The binder covers a patch of a CENP-V/GFA domain-containing protein made of strands, their neighboring loops and a small helical stretch. The patch mixes exposed backbone with greasy, polar and charged side chains. The binder is a nanobody of 112 residues, numbered sequentially rather than by an antibody scheme.

Target sequence: MLEMSHVGSCLCNQVKFSVTNEINTVYHCHCSLCRKQTGTGANAATLVNKDKFEWLSGLELVRTYKKETGFTSSFCSQCGSPVPNLVGTTDFMWIPLGLLDKDIVVLKKLNFCIVSKSNWVNTVDADESYDELPTLNELNILFD

Starting nanobody: EVQLVESGGGLVQAGGSLRLSCVASGITISGRPIAWYRQPPGNERDWVATIGRGHEYYADSVKGRFTVSRDNAKNTLYLQMNSLEPEDTATYYCWDVILMIWGQGTLVTVSS

Predicted complex (target, then binder):
Amino acid sequence: MLEMSHVGSCLCNQVKFSVTNEINTVYHCHCSLCRKQTGTGANAATLVNKDKFEWLSGLELVRTYKKETGFTSSFCSQCGSPVPNLVGTTDFMWIPLGLLDKDIVVLKKLNFCIVSKSNWVNTVDADESYDELPTLNELNILFD
Amino acid sequence: EVQLVESGGGLVQAGGSLRLSCVASGITISGRPIAWYRQPPGNERDWVATIGRGHEYYADSVKGRFTVSRDNAKNTLYLQMNSLEPEDTATYYCWDVILMIWGQGTLVTVSS
């Protein structure tokens, strides 16, 4: 029957997690905080309801940096990989796509914060683009 | 207070089987992510398996040979180990993923 579980891991393979939902909508966020968190031109990720997320191992290695503004960045203290974290006060877990062990079937691609895109980042073909972050109501529609 | 107590370790010949138990007290294990880890002599602790809310997950090195399960009525986690090899020699620990609590460990020695 249909497999609904996706497993991800950090660079050193010690922090592991699962998402028990299909991952079909992905986004690239170009805001400066996402660029600094990831060290890349955009944060390539998805959002899943926290009820579909489980830590499997290595949670003792996870450290969280939190800015006064509420932005959080969780990472593996052994290898530095950004790892999932709860998005503010929402029910969404942020899932960095590069940590997933297997490829996913992408049905919808989004751009967030395109007004902050770096000039050296190639244009990303997307189904919808937002000048800034979507509102919580928009996120609920986009990610179930 | 929350405690995890492992048992069932011992000496077993290569190719044999062994079942480890992890009895929890002070917490109900139903629906919680609980993991097995092992520490080979002189080495770092390695993840073995985790049982979550309806799925079991295994390290590649044990997949197909080890099975994790839980008995909610006994508040006990099990690790069934089949086709054991000398490389499986280690102290085995159960670990509550969220509370970050270790048990005391149980030693498994696999002789050739």

Every structure here, and every gain, loss or tie, is a computational estimate rather than a measurement.

In the starting model, the nanobody's CDR2 makes most of the contacts, through T50, R53 and Y57. Its CDR3 residues V97 and M100 lie against target W55, L59 and E60. In its framework, Y37 hydrogen-bonds to the backbone of target G58, and W47 rests against target K16 and S57.

All substitutions are in the nanobody. Each step is compared with the baseline, the best design up to that point.

## Step 1: Y57K+V97Y

Problem: What does Y57K+V97Y, spanning CDR2 and CDR3, do to the starting design?

Solution: It is predicted to impair binding. Binder Y57 hydrogen-bonds to target S5 and S18 and covers V7, S18 and L56, while binder V97 rests against target W55. The variant cannot be placed reliably. Lysine lacks the flat ring and tyrosine may crowd the valine's site, but the two effects cannot be separated.

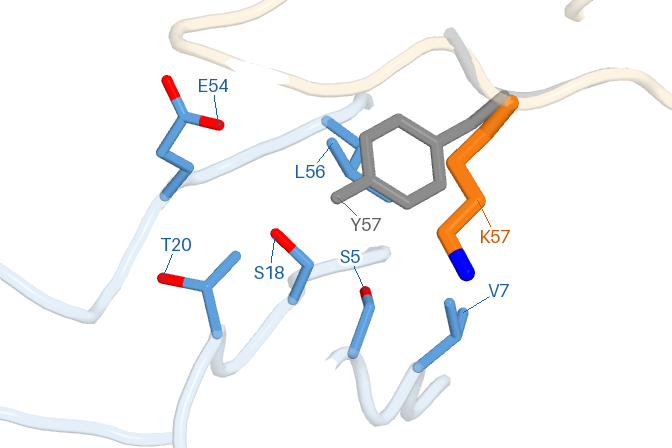
Y57K, overlaid on the baseline pose near target S5, V7, S18 and L56, with the old side chain gray, the new one orange and target residues blue. Each close-up shows one of several predicted models, with close polar atoms joined by dashes; the description keeps to bonds found in a majority of the models.

## Step 2: R53V+Y57H

Problem: How does the CDR2 pair R53V+Y57H fare?

Solution: This variant ranks worse, with no dependable binding geometry. Binder R53 forms a salt bridge with target E54 and hydrogen-bonds to the backbone of target D51 and F53, which a valine side chain cannot do. Histidine keeps a ring at binder position 57 but has less reach than tyrosine. Either loss could be responsible.

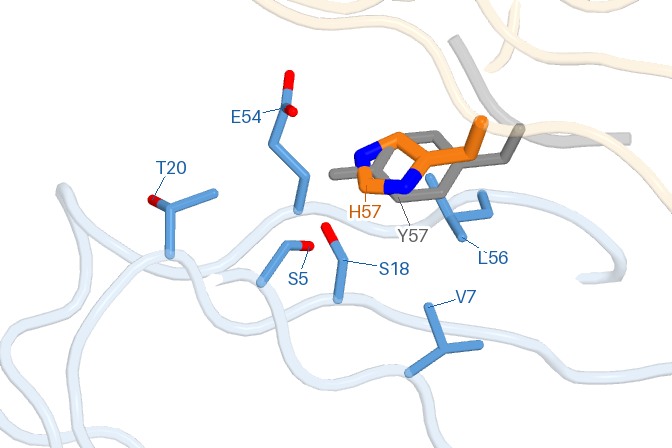
Y57H beside target S5, V7, S18 and L56.

## Step 3: H55F

Problem: What follows from H55F in CDR2?

Solution: The result is expected to be a weaker binder. Binder H55 only grazes target T20, and the phenylalanine variant has no trustworthy pose. The ring loses its polar nitrogens, but so faint a contact does not explain the decline.

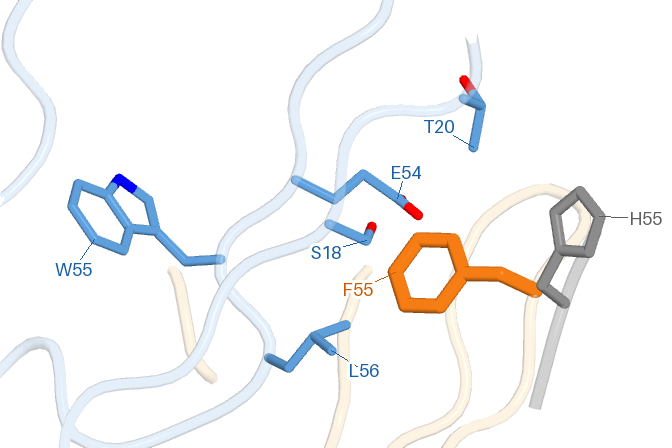
H55F, overlaid on the baseline pose near target S18, T20 and E54.

## Step 4: M100K

Problem: What is the effect of M100K in CDR3?

Solution: It is predicted to impair binding. Binder M100 lies against L59 and E60 in the target's helix, and with lysine the placement becomes uncertain. Although a nearby glutamate might seem to invite a positive charge, the result suggests that this site prefers a nonpolar side chain.

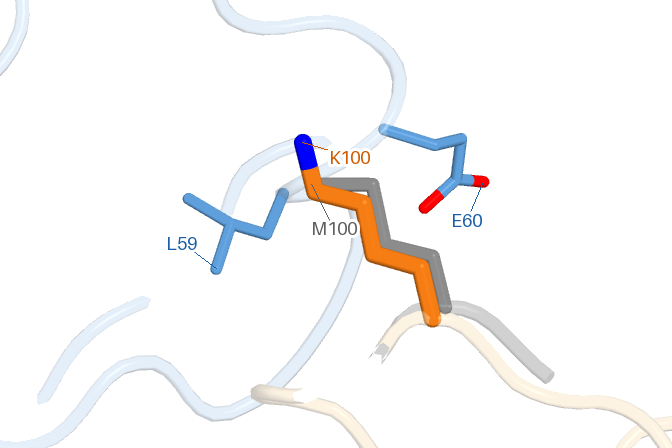
M100K beside target L59 and E60.

## Step 5: I98G

Problem: How does I98G in CDR3 compare with the baseline?

Solution: It ranks worse and leaves the pose unresolved. Binder I98 only brushes target L59, so little direct contact is at stake. Glycine removes the side chain and frees the backbone, which may loosen the loop that presents binder V97 and M100.

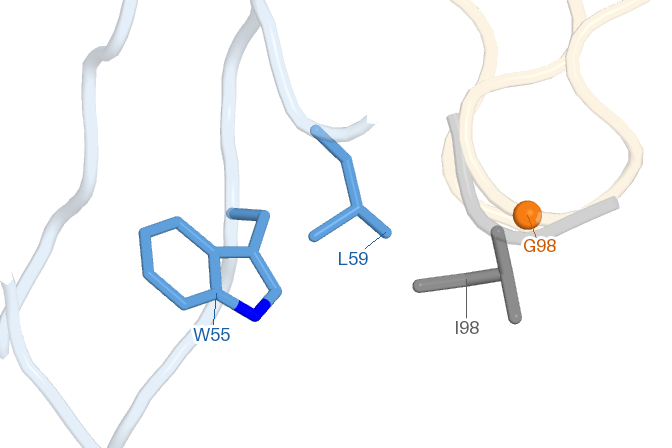
I98G near target W55 and L59.

## Step 6: V97Y+I98L

Problem: What happens with the adjacent CDR3 substitutions V97Y+I98L?

Solution: A weaker binder is expected. Binder V97 meets target W55 and binder I98 skims target L59, but no new contacts can be assigned with confidence. Leucine is a conservative replacement, whereas tyrosine adds considerable bulk. V97Y, also present in step 1, is the likelier cause, though it is not isolated.

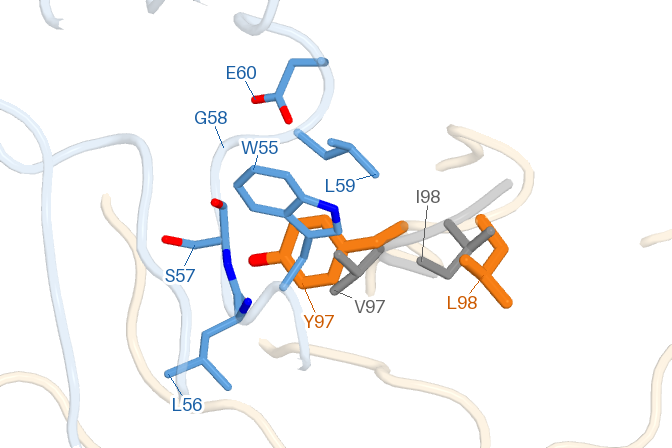
V97Y+I98L, overlaid on the baseline pose along target W55 through E60.

## Step 7: T50L

Problem: What does T50L in CDR2 do?

Solution: The substitution is predicted to impair binding, and no clear pose emerges. Binder T50 both nestles against target L56 and hydrogen-bonds to its backbone. Leucine is larger and has no hydroxyl, so it may crowd the strand while leaving a backbone group without a partner.

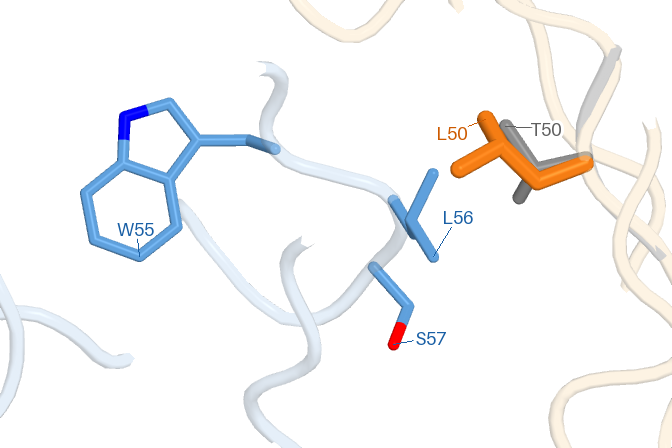
T50L, overlaid on the baseline pose near target W55, L56 and S57.

## Step 8: G54V

Problem: How does the design respond to G54V in CDR2?

Solution: It ranks better, and G54V enters the baseline. Binder G54 has no steady target contact, and valine makes only a glancing one with target E54. Next door, however, binder H55 gains a hydrogen bond to the backbone of target E3. The benefit may be indirect, with valine restricting the loop to a shape that brings its neighbor against the target.

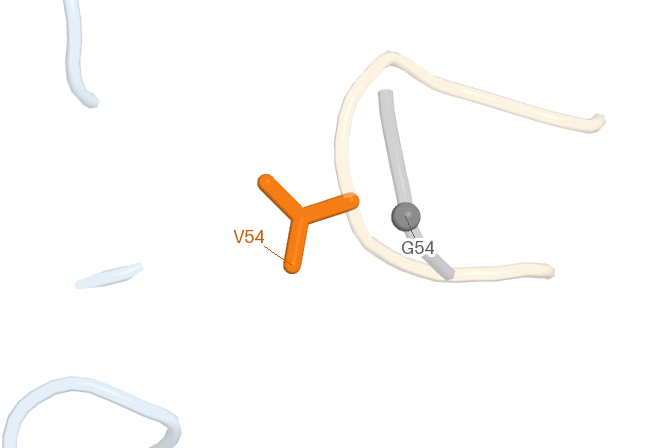
G54V, with no target residue close enough to be drawn.

## Step 9: H55P+Y57E

Problem: Where does H55P+Y57E leave the design?

Solution: It is expected to be a much weaker binder, and it cannot be positioned reliably. In the baseline, binder H55 lies against target E3, S5 and T20 in addition to making its hydrogen bond. Proline removes that ring and constrains the backbone. Glutamate replaces binder Y57 with a charge beside greasy target V7 and L56. Both plausibly contribute.

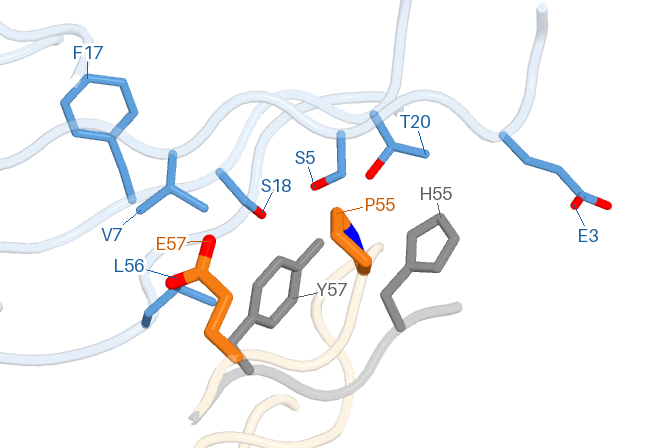
H55P+Y57E, overlaid on the baseline pose near target E3, S5, V7, S18, T20 and L56.

## Step 10: R53K

Problem: What comes of R53K in CDR2?

Solution: Predicted binding is essentially unchanged, so the baseline keeps arginine. Lysine loses the salt bridge with target E54 and the hydrogen bond to the backbone of target D51. It still lies against target E54 and hydrogen-bonds to it through the binder's own backbone. The lost interactions apparently add little, perhaps because water competes for them.

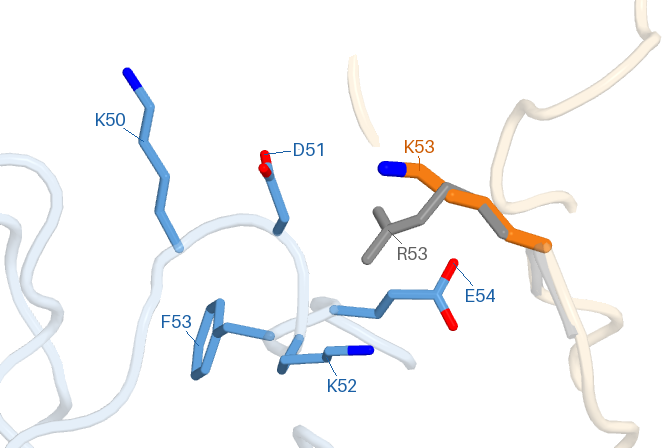
R53K beside target D51, F53 and E54.

## Step 11: T50V+R53K

Problem: How does the combination T50V+R53K perform?

Solution: It ranks worse, without a credible pose. Since R53K alone is neutral, suspicion falls on T50V. Valine is nearly the same shape as threonine but lacks the hydroxyl. Together with step 7, this suggests that the hydrogen bond to the backbone of target L56 matters, beyond any question of size.

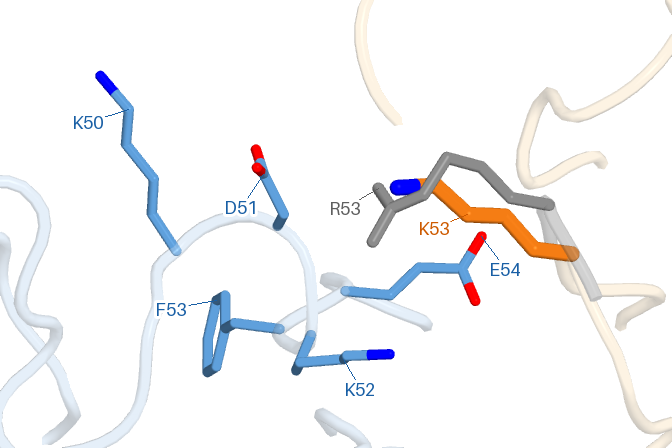
R53K near target D51, F53 and E54.

## Step 12: V97W

Problem: What is the outcome of V97W in CDR3?

Solution: It is predicted to impair binding severely. Binder V97 fits against target W55 and L56 in this baseline, and the tryptophan variant has no reliable placement. A large ring probably does not fit here, which agrees with both variants carrying V97Y.

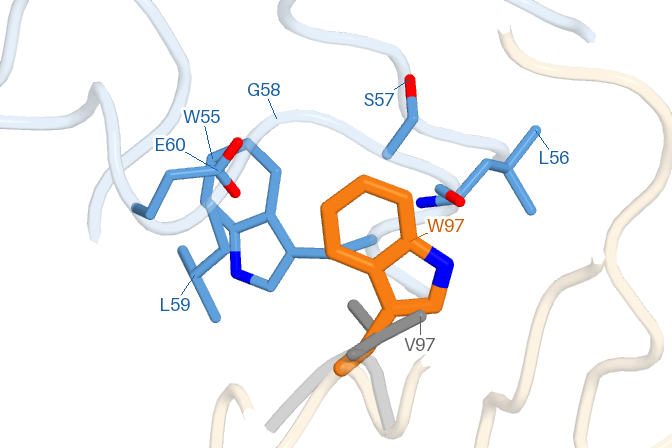
V97W, overlaid on the baseline pose near target W55 and L56.

## Step 13: H55F+I98L

Problem: What does H55F+I98L, spanning CDR2 and CDR3, bring?

Solution: The pair is expected to make a stronger binder, and both substitutions are carried forward. Binder F55 gives up histidine's hydrogen bond but spreads across target E3, M4, S5 and T20, with M4 a new contact. Binder L98 brushes target L59 just as isoleucine does.

The contacts point toward phenylalanine, yet neither substitution is tested alone on this baseline. H55F ranks worse in step 3, so its value seems to depend on context, perhaps on binder V54 positioning the ring or on the accompanying L98.

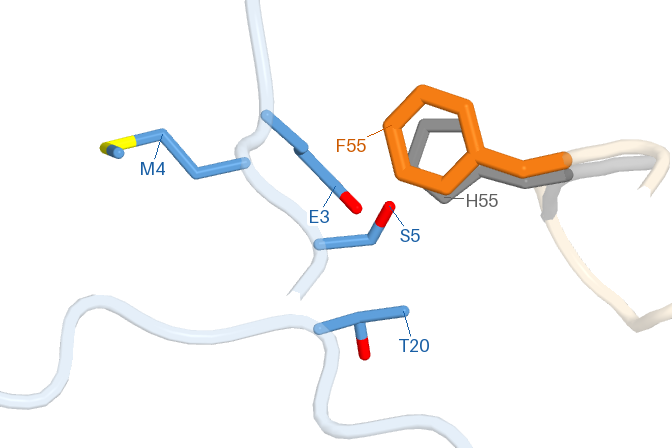
H55F beside target E3, M4, S5 and T20.

## Step 14: P33F+V54A

Problem: How does P33F+V54A, in CDR1 and CDR2, fare?

Solution: It ranks far worse, and its pose is uncertain. Binder P33 lightly touches target W55, while binder V54 now rests against target E3. Phenylalanine adds bulk and removes proline's rigidity, and alanine may undo some of what valine provides. The blame cannot be divided.

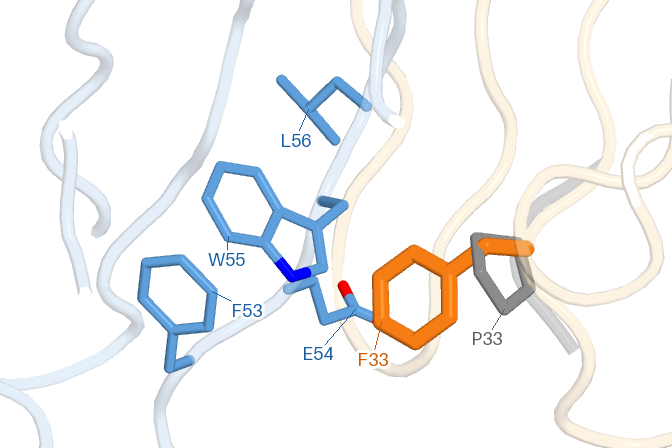
P33F, overlaid on the baseline pose near target E54, W55 and L56.

## Step 15: R53K

Problem: What does R53K do on the present baseline?

Solution: It ranks about the same, and arginine stays. Lysine retains only the hydrogen bond from its backbone to target E54, losing the salt bridge, the close side-chain contact and the bond to target D51. This supports the inference that arginine's particular contacts are dispensable.

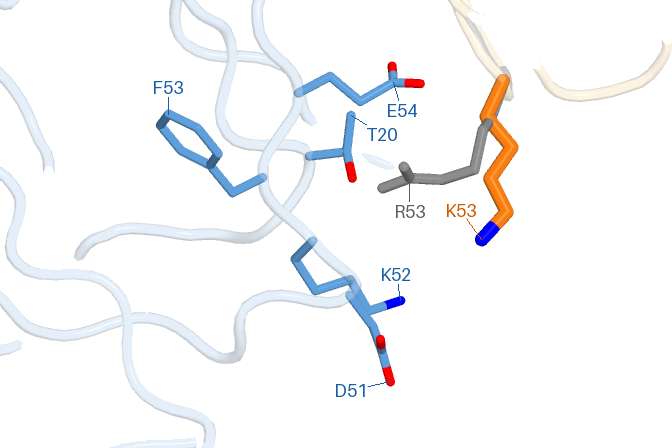
R53K near target D51, K52, F53 and E54.

## Step 16: M100I

Problem: What follows from M100I in CDR3?

Solution: It is predicted to improve binding and joins the baseline. Methionine touches target L59 and E60, whereas isoleucine keeps only E60, so the contacts do not explain the gain. Isoleucine stays nonpolar, unlike the lysine of step 4, and its branched, less flexible side chain may steady the loop.

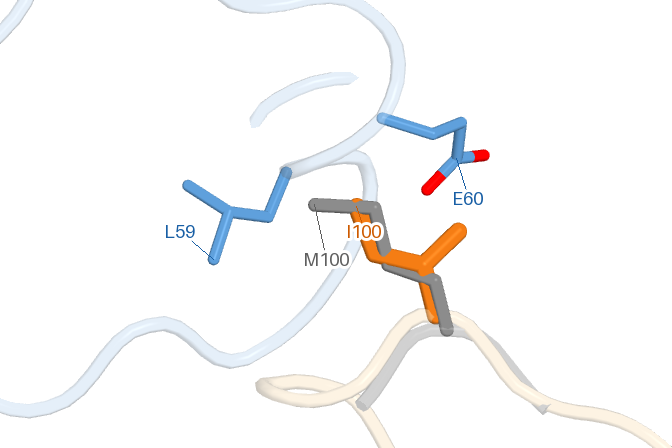
M100I beside target L59 and E60.

## Step 17: G52H+F55H

Problem: What is the effect of the CDR2 pair G52H+F55H?

Solution: A much weaker binder is expected, with no convincing pose, and the baseline stands. Binder G52 just grazes target E54, and binder F55 covers target E3, S5 and T20. Histidine at binder position 55 is compatible with earlier baselines, so the likelier culprit is G52H, which may crowd or distort the loop. The pair does not prove it.

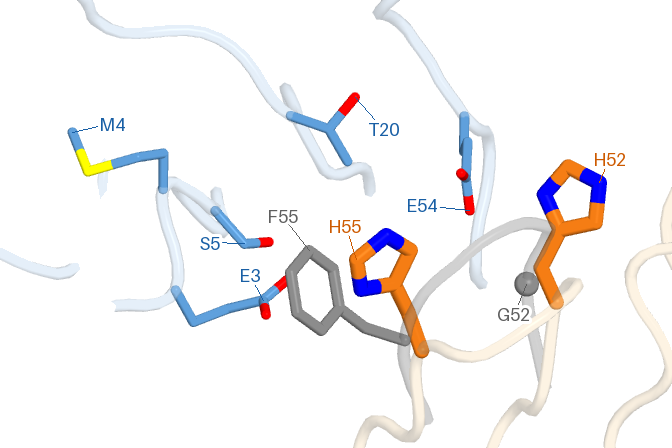
G52H+F55H near target E3, S5, T20 and E54.

## What the target wants

The best design comes from step 16 and carries G54V+H55F+I98L+M100I. It ranks far better than the start, and its predicted interface is moderately confident.

Final nanobody: EVQLVESGGGLVQAGGSLRLSCVASGITISGRPIAWYRQPPGNERDWVATIGRVFEYYADSVKGRFTVSRDNAKNTLYLQMNSLEPEDTATYYCWDVLLIIWGQGTLVTVSS

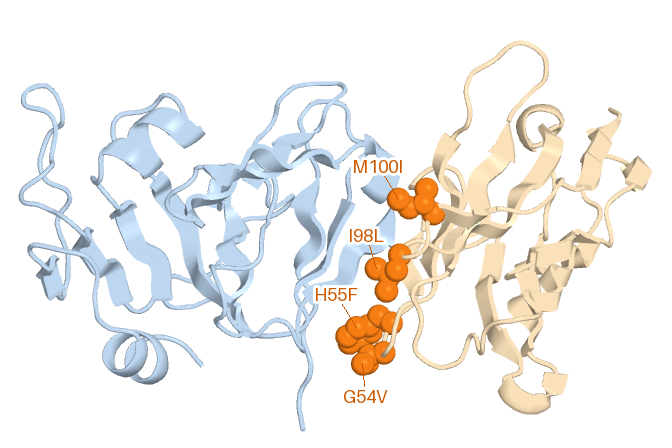
The whole final complex, with the target pale blue, the binder pale orange and the side chains that differ from the start as orange spheres.

The predictions favor a CDR2 that pairs hydrogen bonds with close-fitting surfaces. Binder position 50 appears to need threonine's hydroxyl for the backbone of target L56. Binder Y57 offers a hydroxyl to target S5 and S18 and a ring to V7 and L56, though it is never replaced alone. Valine is favored over glycine at binder position 54, and phenylalanine at 55 suits target E3, S5 and T20 when V54 and L98 accompany it. Binder position 53 accepts arginine or lysine, both keeping a backbone hydrogen bond to target E54.

In CDR3, the predictions favor aliphatic side chains: valine at 97 against target W55 and L56, leucine or isoleucine at 98, and isoleucine at 100 against target E60. Framework Y37 and W47 keep their contacts, but no substitution tests them.

The binder changes to avoid are a purely hydrophobic residue at 50, a large ring at 97, glycine at 98 and lysine at 100. On the less certain evidence of paired substitutions, the predictions also disfavor replacing Y57 or adding bulk at 33 or 52.